# Mutations in an antibody Fv modelled against Nse1

The target was Nse1 (non-structural maintenance of chromosomes element 1) of Schizosaccharomyces pombe, a subunit of the Smc5/6 complex. The site combined helices, strands and loops from its N-terminal and C-terminal regions.

Target sequence: MEKERQDGLSDKHKFILQYIMCRTAGVDNEQVRELVQEQYGETATVEDVINELNNSLHNFDFKIKRVQDQLDGRLTLHFQNLSGDPVSQMATPYPPVQIELMRKIIEWIMKCDDYQYSLTTLQIQKLSRKEMGLAPSVIESHLHTFERDGWLRQREGIWTFTNHALAELDAYLHNEYESNLYECNACREIVIAGYVCDCGYCLHVYCCKHLAHVNCINCNTPWANATVIGRW

Starting Fv: VH: QVQLQQSGPRLVRPSQTLSLTCAISGDSVSSDSVAWSWIRQSPSRGLEWLGRTYYRSKWYYDYAVSVKSRITVNPDTSRNQFTLQLNSVTPEDTALYYCARDQGIVGATHYYFDYWGQGTLVTVSS VL: QSALTQPASVSGSPGQSITISCTGTSSDVGGYNFVSWYQQHPDKAPKVLLYEVSNRPSGVSSRFSGSKSGNTASLTISGLQAEDQADYHCSSYTTSSTYVFGGGTKLTVL

Backbone model:
Amino acid sequence: MEKERQDGLSDKHKFILQYIMCRTAGVDNEQVRELVQEQYGETATVEDVINELNNSLHNFDFKIKRVQDQLDGRLTLHFQNLSGDPVSQMATPYPPVQIELMRKIIEWIMKCDDYQYSLTTLQIQKLSRKEMGLAPSVIESHLHTFERDGWLRQREGIWTFTNHALAELDAYLHNEYESNLYECNACREIVIAGYVCDCGYCLHVYCCKHLAHVNCINCNTPWANATVIGRW
Amino acid sequence: QVQLQQSGPRLVRPSQTLSLTCAISGDSVSSDSVAWSWIRQSPSRGLEWLGRTYYRSKWYYDYAVSVKSRITVNPDTSRNQFTLQLNSVTPEDTALYYCARDQGIVGATHYYFDYWGQGTLVTVSS
Amino acid sequence: QSALTQPASVSGSPGQSITISCTGTSSDVGGYNFVSWYQQHPDKAPKVLLYEVSNRPSGVSSRFSGSKSGNTASLTISGLQAEDQADYHCSSYTTSSTYVFGGGTKLTVL
């Protein structure tokens, strides 16, 4: 273990780190802000504490990433492992068949037609039977495991990535699915919930909400007429 | 506490390259929550934003149109600093140069400069 | 040749309210809600007063308020105090992923 930065980390820093690490699906930035202010006083900021932690974590290929929710803009903090294959690391407790299923689900989501970046349970069952020979009841079990562990989320049987999964997969998605990606023109993050104008200008739902109004700034077409990305 | 400490020469001859450094303490130049900008100020033009660098899965660079052909802003993660290079300077580049932390990329909701360096007056003269 | 237009100077007496305007275009002030205001005392770096038109960072007095209509943003300082004597700058993010500044306004407290 690399020790040159442990002398610069207090017990309070280690407490904050443990708080974030124990919440693998991410922790609300405001909860951490309150904790930081409780431990360090009202002049302390989450940003400063996270930066100090990240300086120490860098040498171990770990980091804490702030992620903005694409719909409501809530910030969450996510502990990440930067080394190796992100999919294999996401799925470390899983048998090889579940790791393979996760890779396929990522592919199927990224290659969805009609900008959906999401799949129904039935679509996943059909694709996994066709491509992997898996029974529908096995798929339901695996999907609930992926949901429990914070990799996928669903609403009314429509499955997509969590913010935690997007943070962990960011480099992987850029490397393997560059031609299938949309990136927000405001914040440069991957878009799975947002709008794309006919001219190609693209925004998250939340980022678009903060425009003064109502038309795409690149081509002046109303955002009301833009193609919706994702199902939300 | 974030602090930005500037360094670099204060006199540069015309046609040479102006080069300034901004050392960061209390934050990381590779933080994916912020960007790092250079801004200059002169009596005739007021404040003028020049450019920025920031990290989002890879390094991005945005430059003002007026200087785009001459400017480079480079991060240095090993020294936790970022630099301004402005090529082919003229006396019109004489100004007080600031580095600043730029809140303009997290959440698309902020877009302001919350910490500024102390300023470096650079004179371009023979 | 600032991209945003501010009055060169304004003045007021202690206790009064004053307003400083910042006029841009549909590509900056009018197109986004990313207007910020900075106070600059002599020989000091600017300090942010407002962002997103009207939001105050922690530690900024509620005497500073902001608004926007069309292509014009406004900074209002109520209850004017001697220490408010400074230069005031507006800034806006643009559709080209750049920033522009106003020419600055010198506030004199009489």

All structures were computer models, and effects on binding were predicted from them rather than measured. Residues were numbered sequentially along each chain, not by an antibody scheme. Each candidate was built on and compared with the best design so far, called the reference.

## Candidate 1

The mutations were heavy-chain Ser31 to Asp, Tyr61 to Asp, Thr109 to Phe and His110 to Leu, and light-chain Ser97 to Asp. Earlier contacts were unknown because the starting Fv could not be placed reliably.

A large predicted gain made this the reference. In CDR-H3, Phe109 lay against target Cys207 and His210, while light-chain Asp97 hydrogen-bonded to target Tyr201. The other new residues made little or no contact. The aromatic ring may have anchored the loop, although its effect was not isolated.

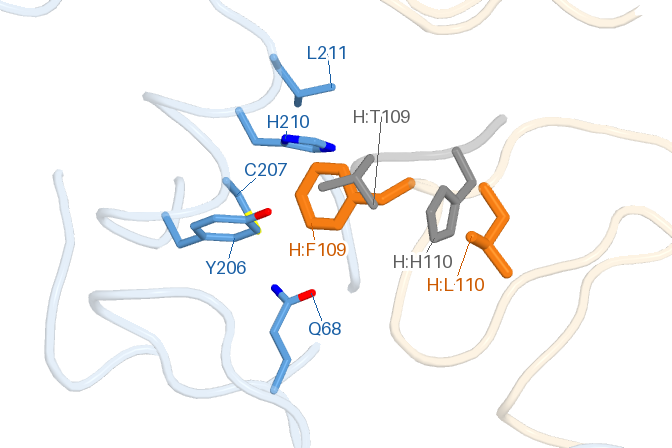
Heavy-chain Thr109 to Phe and His110 to Leu, with old side chains gray, new ones orange, and target residues including Cys207 and His210 blue. Throughout, dashed lines are the polar contacts of just the one model drawn; the text goes by what most predictions agree on, which may be fewer bonds.

## Candidate 2

Heavy-chain Asp32 to Tyr, Ile105 to Gln and Phe109 to Asn accompanied light-chain Thr95 to Ser and Asp97 to Ile. In that order, the old residues had contacted target Lys63 (a salt bridge), Leu75, Cys207 and His210, His213 and Ile217 (faintly), and Tyr201.

The predicted loss was large, and the reference stood. The Fv no longer docked reliably, possibly because charge pairing and nonpolar packing were removed together.

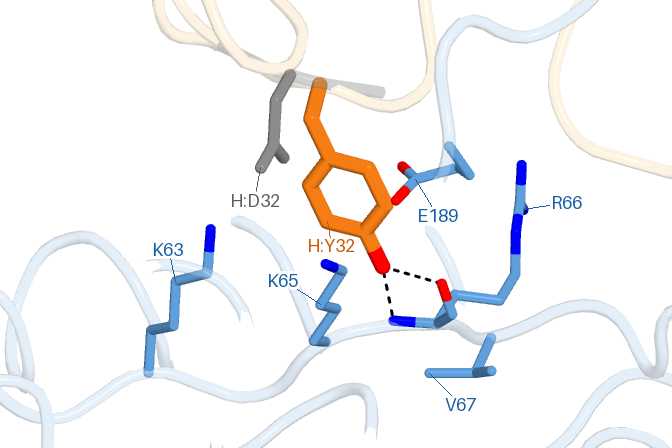
Heavy-chain Asp32 to Tyr, with target Lys63, Lys65 and Arg66.

## Candidate 3

Heavy-chain Ser28 to Arg, Val34 to Tyr, Val106 to Ala and Gly107 to Ala joined light-chain Asp97 to Ser. Ser28 and Val34 had lacked stable contacts. Val106 had rested on target Arg66 and Val67, Gly107 had grazed target Cys187, and Asp97 had bonded to target Tyr201.

The set was kept after a predicted gain. Arg28 packed against target His58 and Ala107 against target Gln68, while the heavy-chain Gly26 backbone gained a hydrogen bond to target Asn51. Together these apparently outweighed reduced packing at position 106 and the lost Tyr201 bond.

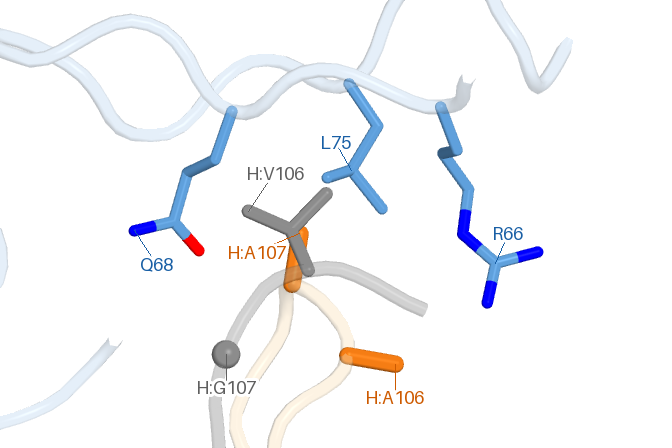
Heavy-chain Gly107 to Ala and Val106 to Ala, with target Arg66, Gln68 and Leu75 and the old binder overlaid on the new pose.

## Candidate 4

Light-chain Phe34 to Tyr was paired with light-chain Tyr93 to Trp. Phe34 had brushed target Leu211, and Tyr93 had no consistent partner.

A predicted loss followed, and neither was kept. Tyr34 met target His210 and Trp93 grazed Leu211, but heavy-chain Gly26 lost its bond to target Asn51. The bulkier side chains may have altered how the Fv sat.

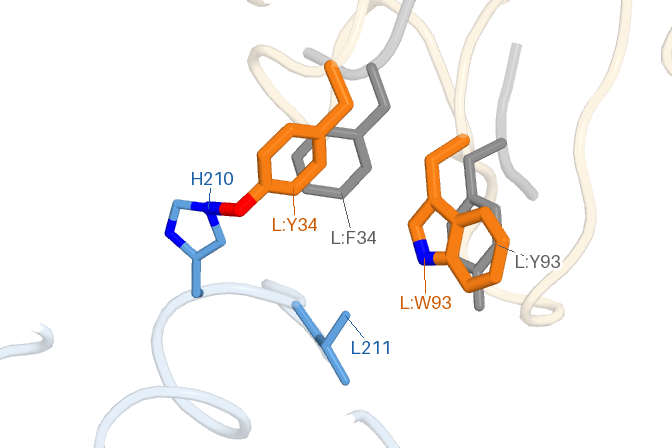
Light-chain Phe34 to Tyr and Tyr93 to Trp, with target His210 and Leu211.

## Candidate 5

Heavy-chain Arg28 to Asn shortened the CDR-H1 residue lying against target His58.

This produced a predicted loss and was discarded. Asn28 only skimmed target Asn55, and hydrogen bonds disappeared from heavy-chain Gly26 to target Asn51 and Asn55 and from heavy-chain Tyr54 to target Arg188. Arginine's reach probably helped seat the loop.

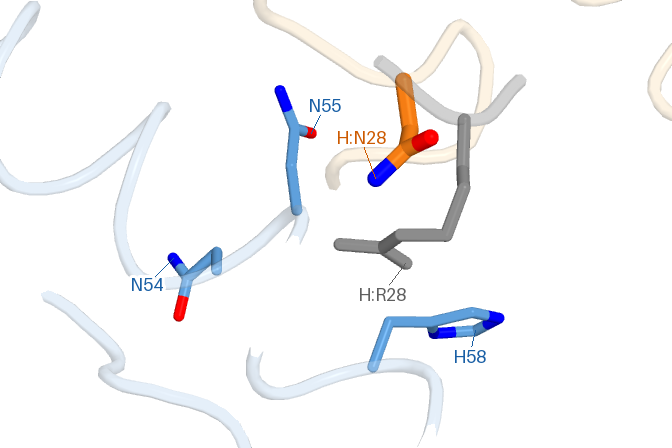
Heavy-chain Arg28 to Asn, with target Asn54, Asn55 and His58.

## Candidate 6

Heavy-chain Ala108 to Leu enlarged a residue in marginal contact with target Gln68 and Leu75.

Predicted binding was essentially unchanged, so alanine stayed. Leucine packed against target Gln68, Ala186, Cys187 and Cys207, but heavy-chain Ala107 lost Gln68 and Phe109 lost Cys207. It seemed to take over its neighbours' contacts without net benefit.

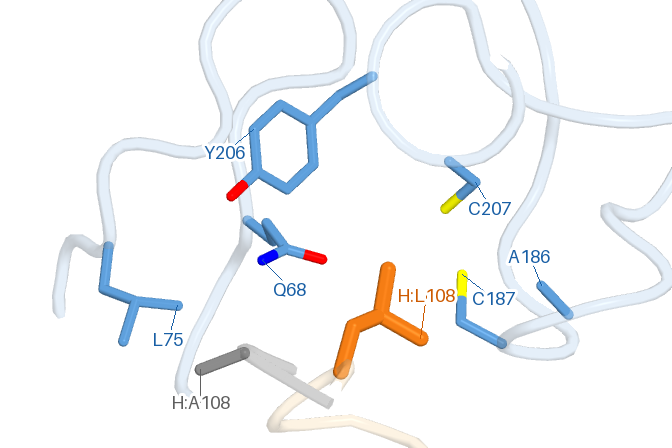
Heavy-chain Ala108 to Leu, with target Gln68, Ala186, Cys187 and Cys207.

## Candidate 7

Heavy-chain Ser57 to Arg and Ala108 to Ser came with light-chain Arg56 to Lys. Ser57, in CDR-H2, had hydrogen-bonded to target Asp170 and touched His174. Ala108 had grazed the target, and Arg56 had no stable contact.

The outcome was a predicted gain, and all were carried forward. Arg57 formed salt bridges with target Asp170, Glu183 and Glu189 and hydrogen bonds with His174 and the Arg188 backbone, despite approaching the positive Lys65. The other mutations added no contacts, making charge complementarity a plausible but unisolated cause.

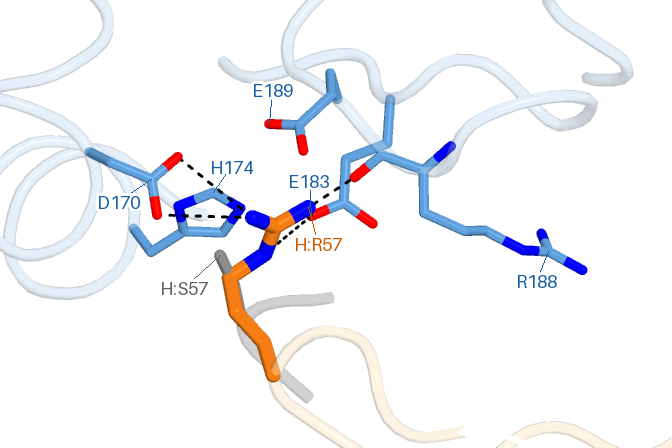
Heavy-chain Ser57 to Arg, with target Asp170, His174, Glu183 and Glu189.

## Candidate 8

Heavy-chain Arg28 to Asn was combined with heavy-chain Phe109 to Tyr. Arg28 had touched target His58, and Phe109 had nestled among target Gln68, Tyr206, Cys207 and Leu211.

The pair was dropped after a large predicted loss. Tyr109 kept those partners and hydrogen-bonded to Gln68, but Asn28 scarcely reached His58 and the pose shifted. Asn28 alone had cost less on an earlier reference, suggesting that the added hydroxyl also fitted poorly.

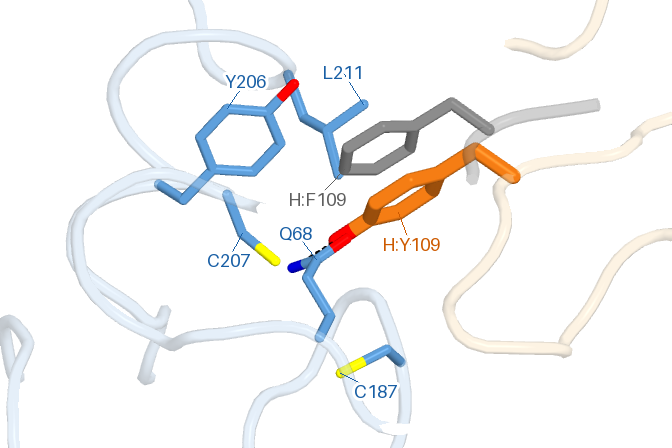
Heavy-chain Phe109 to Tyr, with target Gln68, Tyr206, Cys207 and Leu211.

## Candidate 9

Heavy-chain Gln103 to Arg placed a charge at a CDR-H3 position without a regular target partner.

The prediction hardly moved, and glutamine remained. Arg103 formed a salt bridge with target Glu47, while heavy-chain Arg57 lost its bridges to target Glu183 and Glu189, perhaps cancelling the benefit.

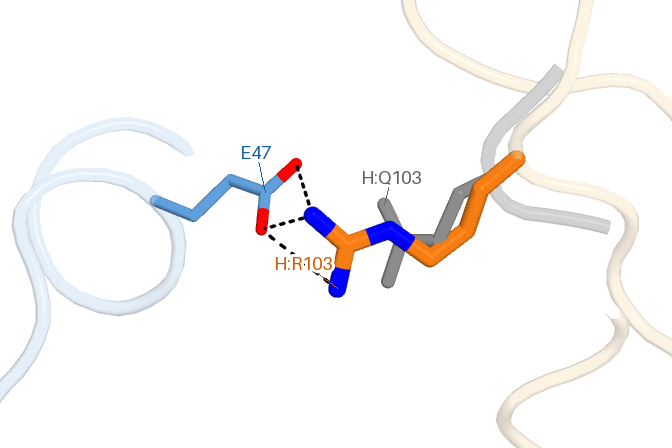
Heavy-chain Gln103 to Arg, with target Glu47.

## Candidate 10

The mutations were heavy-chain Ala106 to Asp and Ser108 to Ala, and light-chain Lys56 to Arg. Only Ser108 had touched the target, lightly, at Gln68 and Leu75.

A predicted loss left the reference in place. Asp106 nevertheless formed a salt bridge with target Arg66, so the contacts did not explain the result. The cost of stripping water from the carboxylate, or the two reversions, may have contributed.

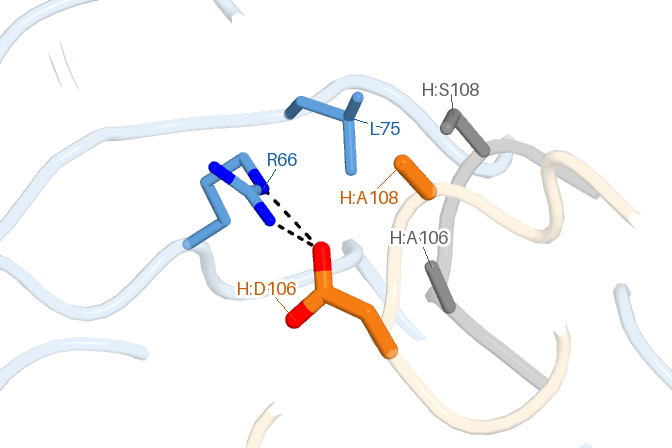
Heavy-chain Ser108 to Ala and Ala106 to Asp, with target Arg66 and Leu75.

## Candidate 11

Heavy-chain Ser33 to Tyr accompanied heavy-chain Ala107 to Pro. Ser33 had made no lasting contact, whereas Ala107 had rested on target Gln68.

Both were adopted with a predicted gain. Tyr33 lay against target Glu47 and Arg66, and Pro107 against target Gln68 and Leu75. Broader packing, a stiffer CDR-H3 or both could have been responsible.

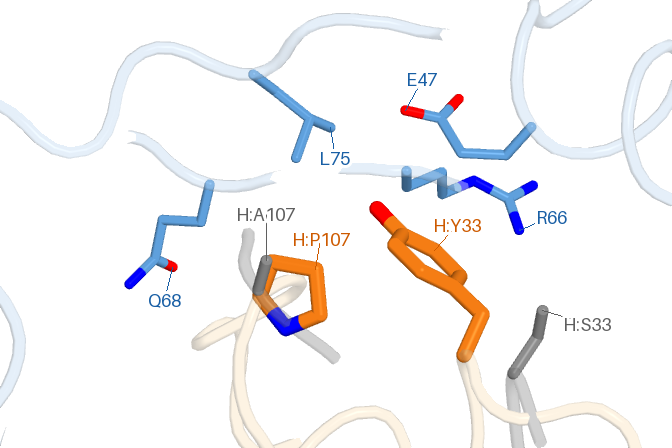
Heavy-chain Ala107 to Pro and Ser33 to Tyr, with target Glu47, Arg66, Gln68 and Leu75.

## Candidate 12

This candidate carried heavy-chain Asp31 to Ser, Gln103 to Arg and Ser108 to Ala. Asp31 had grazed target Asn51 and Arg66, and the others lacked stable contacts.

Neither gain nor loss was predicted, and the reference held. Ser31 hydrogen-bonded to target Asn51, and Arg103 paired with target Asp48. Heavy-chain Asp27 replaced Gly26 in bonding to target Asn51 and Asn55, suggesting a reshuffling of comparable polar contacts.

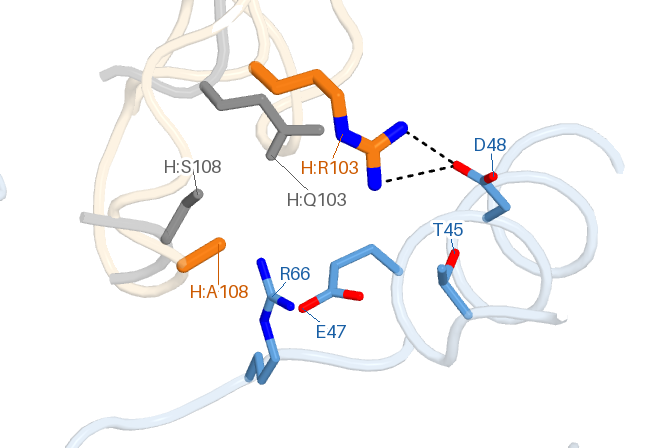
Heavy-chain Gln103 to Arg and Ser108 to Ala, with target Glu47, Asp48 and Arg66.

## Candidate 13

Heavy-chain Asp31 to Ser, Tyr33 to Glu and Lys58 to Arg were combined. Asp31 had skimmed target Asn51 and Arg66, Tyr33 had covered target Glu47 and Arg66, and Lys58 had no firm partner.

Predicted binding stayed level, so none was retained. Glu33 formed a salt bridge with target Arg66, and Ser31 bonded to target Asn51. These polar contacts may have offset the missing ring.

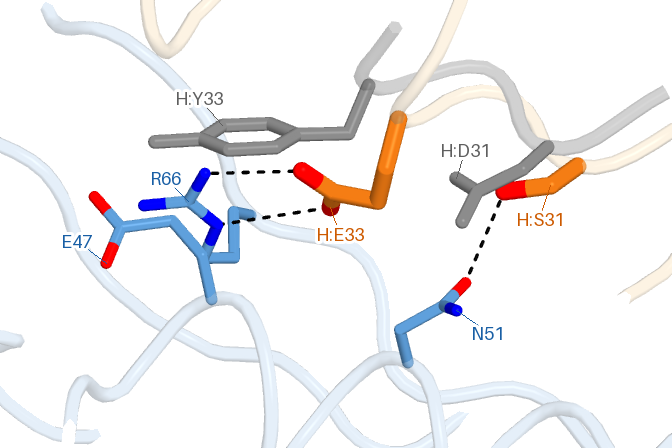
Heavy-chain Tyr33 to Glu and Asp31 to Ser, with target Glu47, Asn51 and Arg66.

## Candidate 14

Heavy-chain Phe109 to Leu replaced the ring contacting target Tyr206, Cys207, His210 and Leu211.

The predicted loss was slight, and phenylalanine stayed. Leucine retained only His210, suggesting that a smaller hydrophobic group was a partial substitute.

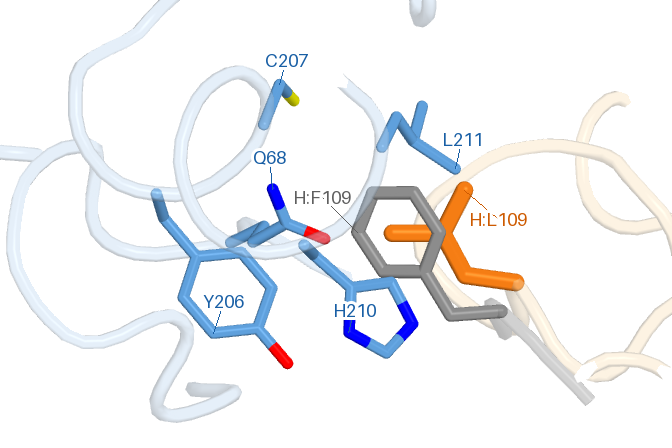
Heavy-chain Phe109 to Leu, with target Tyr206, Cys207, His210 and Leu211.

## Final design and target preferences

Candidate 11 was best overall, with a confidently modelled interface and a large predicted gain over the start.

Final Fv: VH: QVQLQQSGPRLVRPSQTLSLTCAISGDRVSDDYYAWSWIRQSPSRGLEWLGRTYYRRKWYDDYAVSVKSRITVNPDTSRNQFTLQLNSVTPEDTALYYCARDQGIAPSFLYYFDYWGQGTLVTVSS VL: QSALTQPASVSGSPGQSITISCTGTSSDVGGYNFVSWYQQHPDKAPKVLLYEVSNKPSGVSSRFSGSKSGNTASLTISGLQAEDQADYHCSSYTTSSTYVFGGGTKLTVL

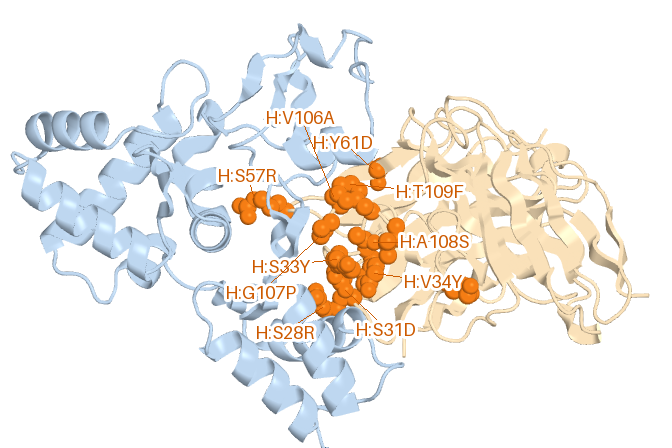
The final complex, with the target pale blue, the binder pale orange and side chains differing from the start as orange spheres.

The predictions favored an interface led by heavy-chain residues. In CDR-H3, nonpolar packing was preferred, with Phe109 on the target helix spanning Tyr206 to Leu211 and compact Pro107 on target Gln68 and Leu75. CDR-H1 fared best with long Arg28 at target His58, acidic Asp32 at target Lys63, and hydrogen bonds to target Asn51 and Asn55. Position 33 suited tyrosine or, alongside other mutations, glutamate facing target Arg66. In CDR-H2, positive Arg57 complemented target Asp170, while light-chain Tyr32 and Phe34 supplied aromatic packing on target Leu211.

The predictions disfavored heavy-chain Asn28, joint enlargement of light-chain positions 34 and 93, and combinations containing heavy-chain Asp106, Asn109 or Tyr109. Extra bulk at heavy-chain 108 or a salt bridge from 103 brought no predicted gain when existing contacts were given up in exchange.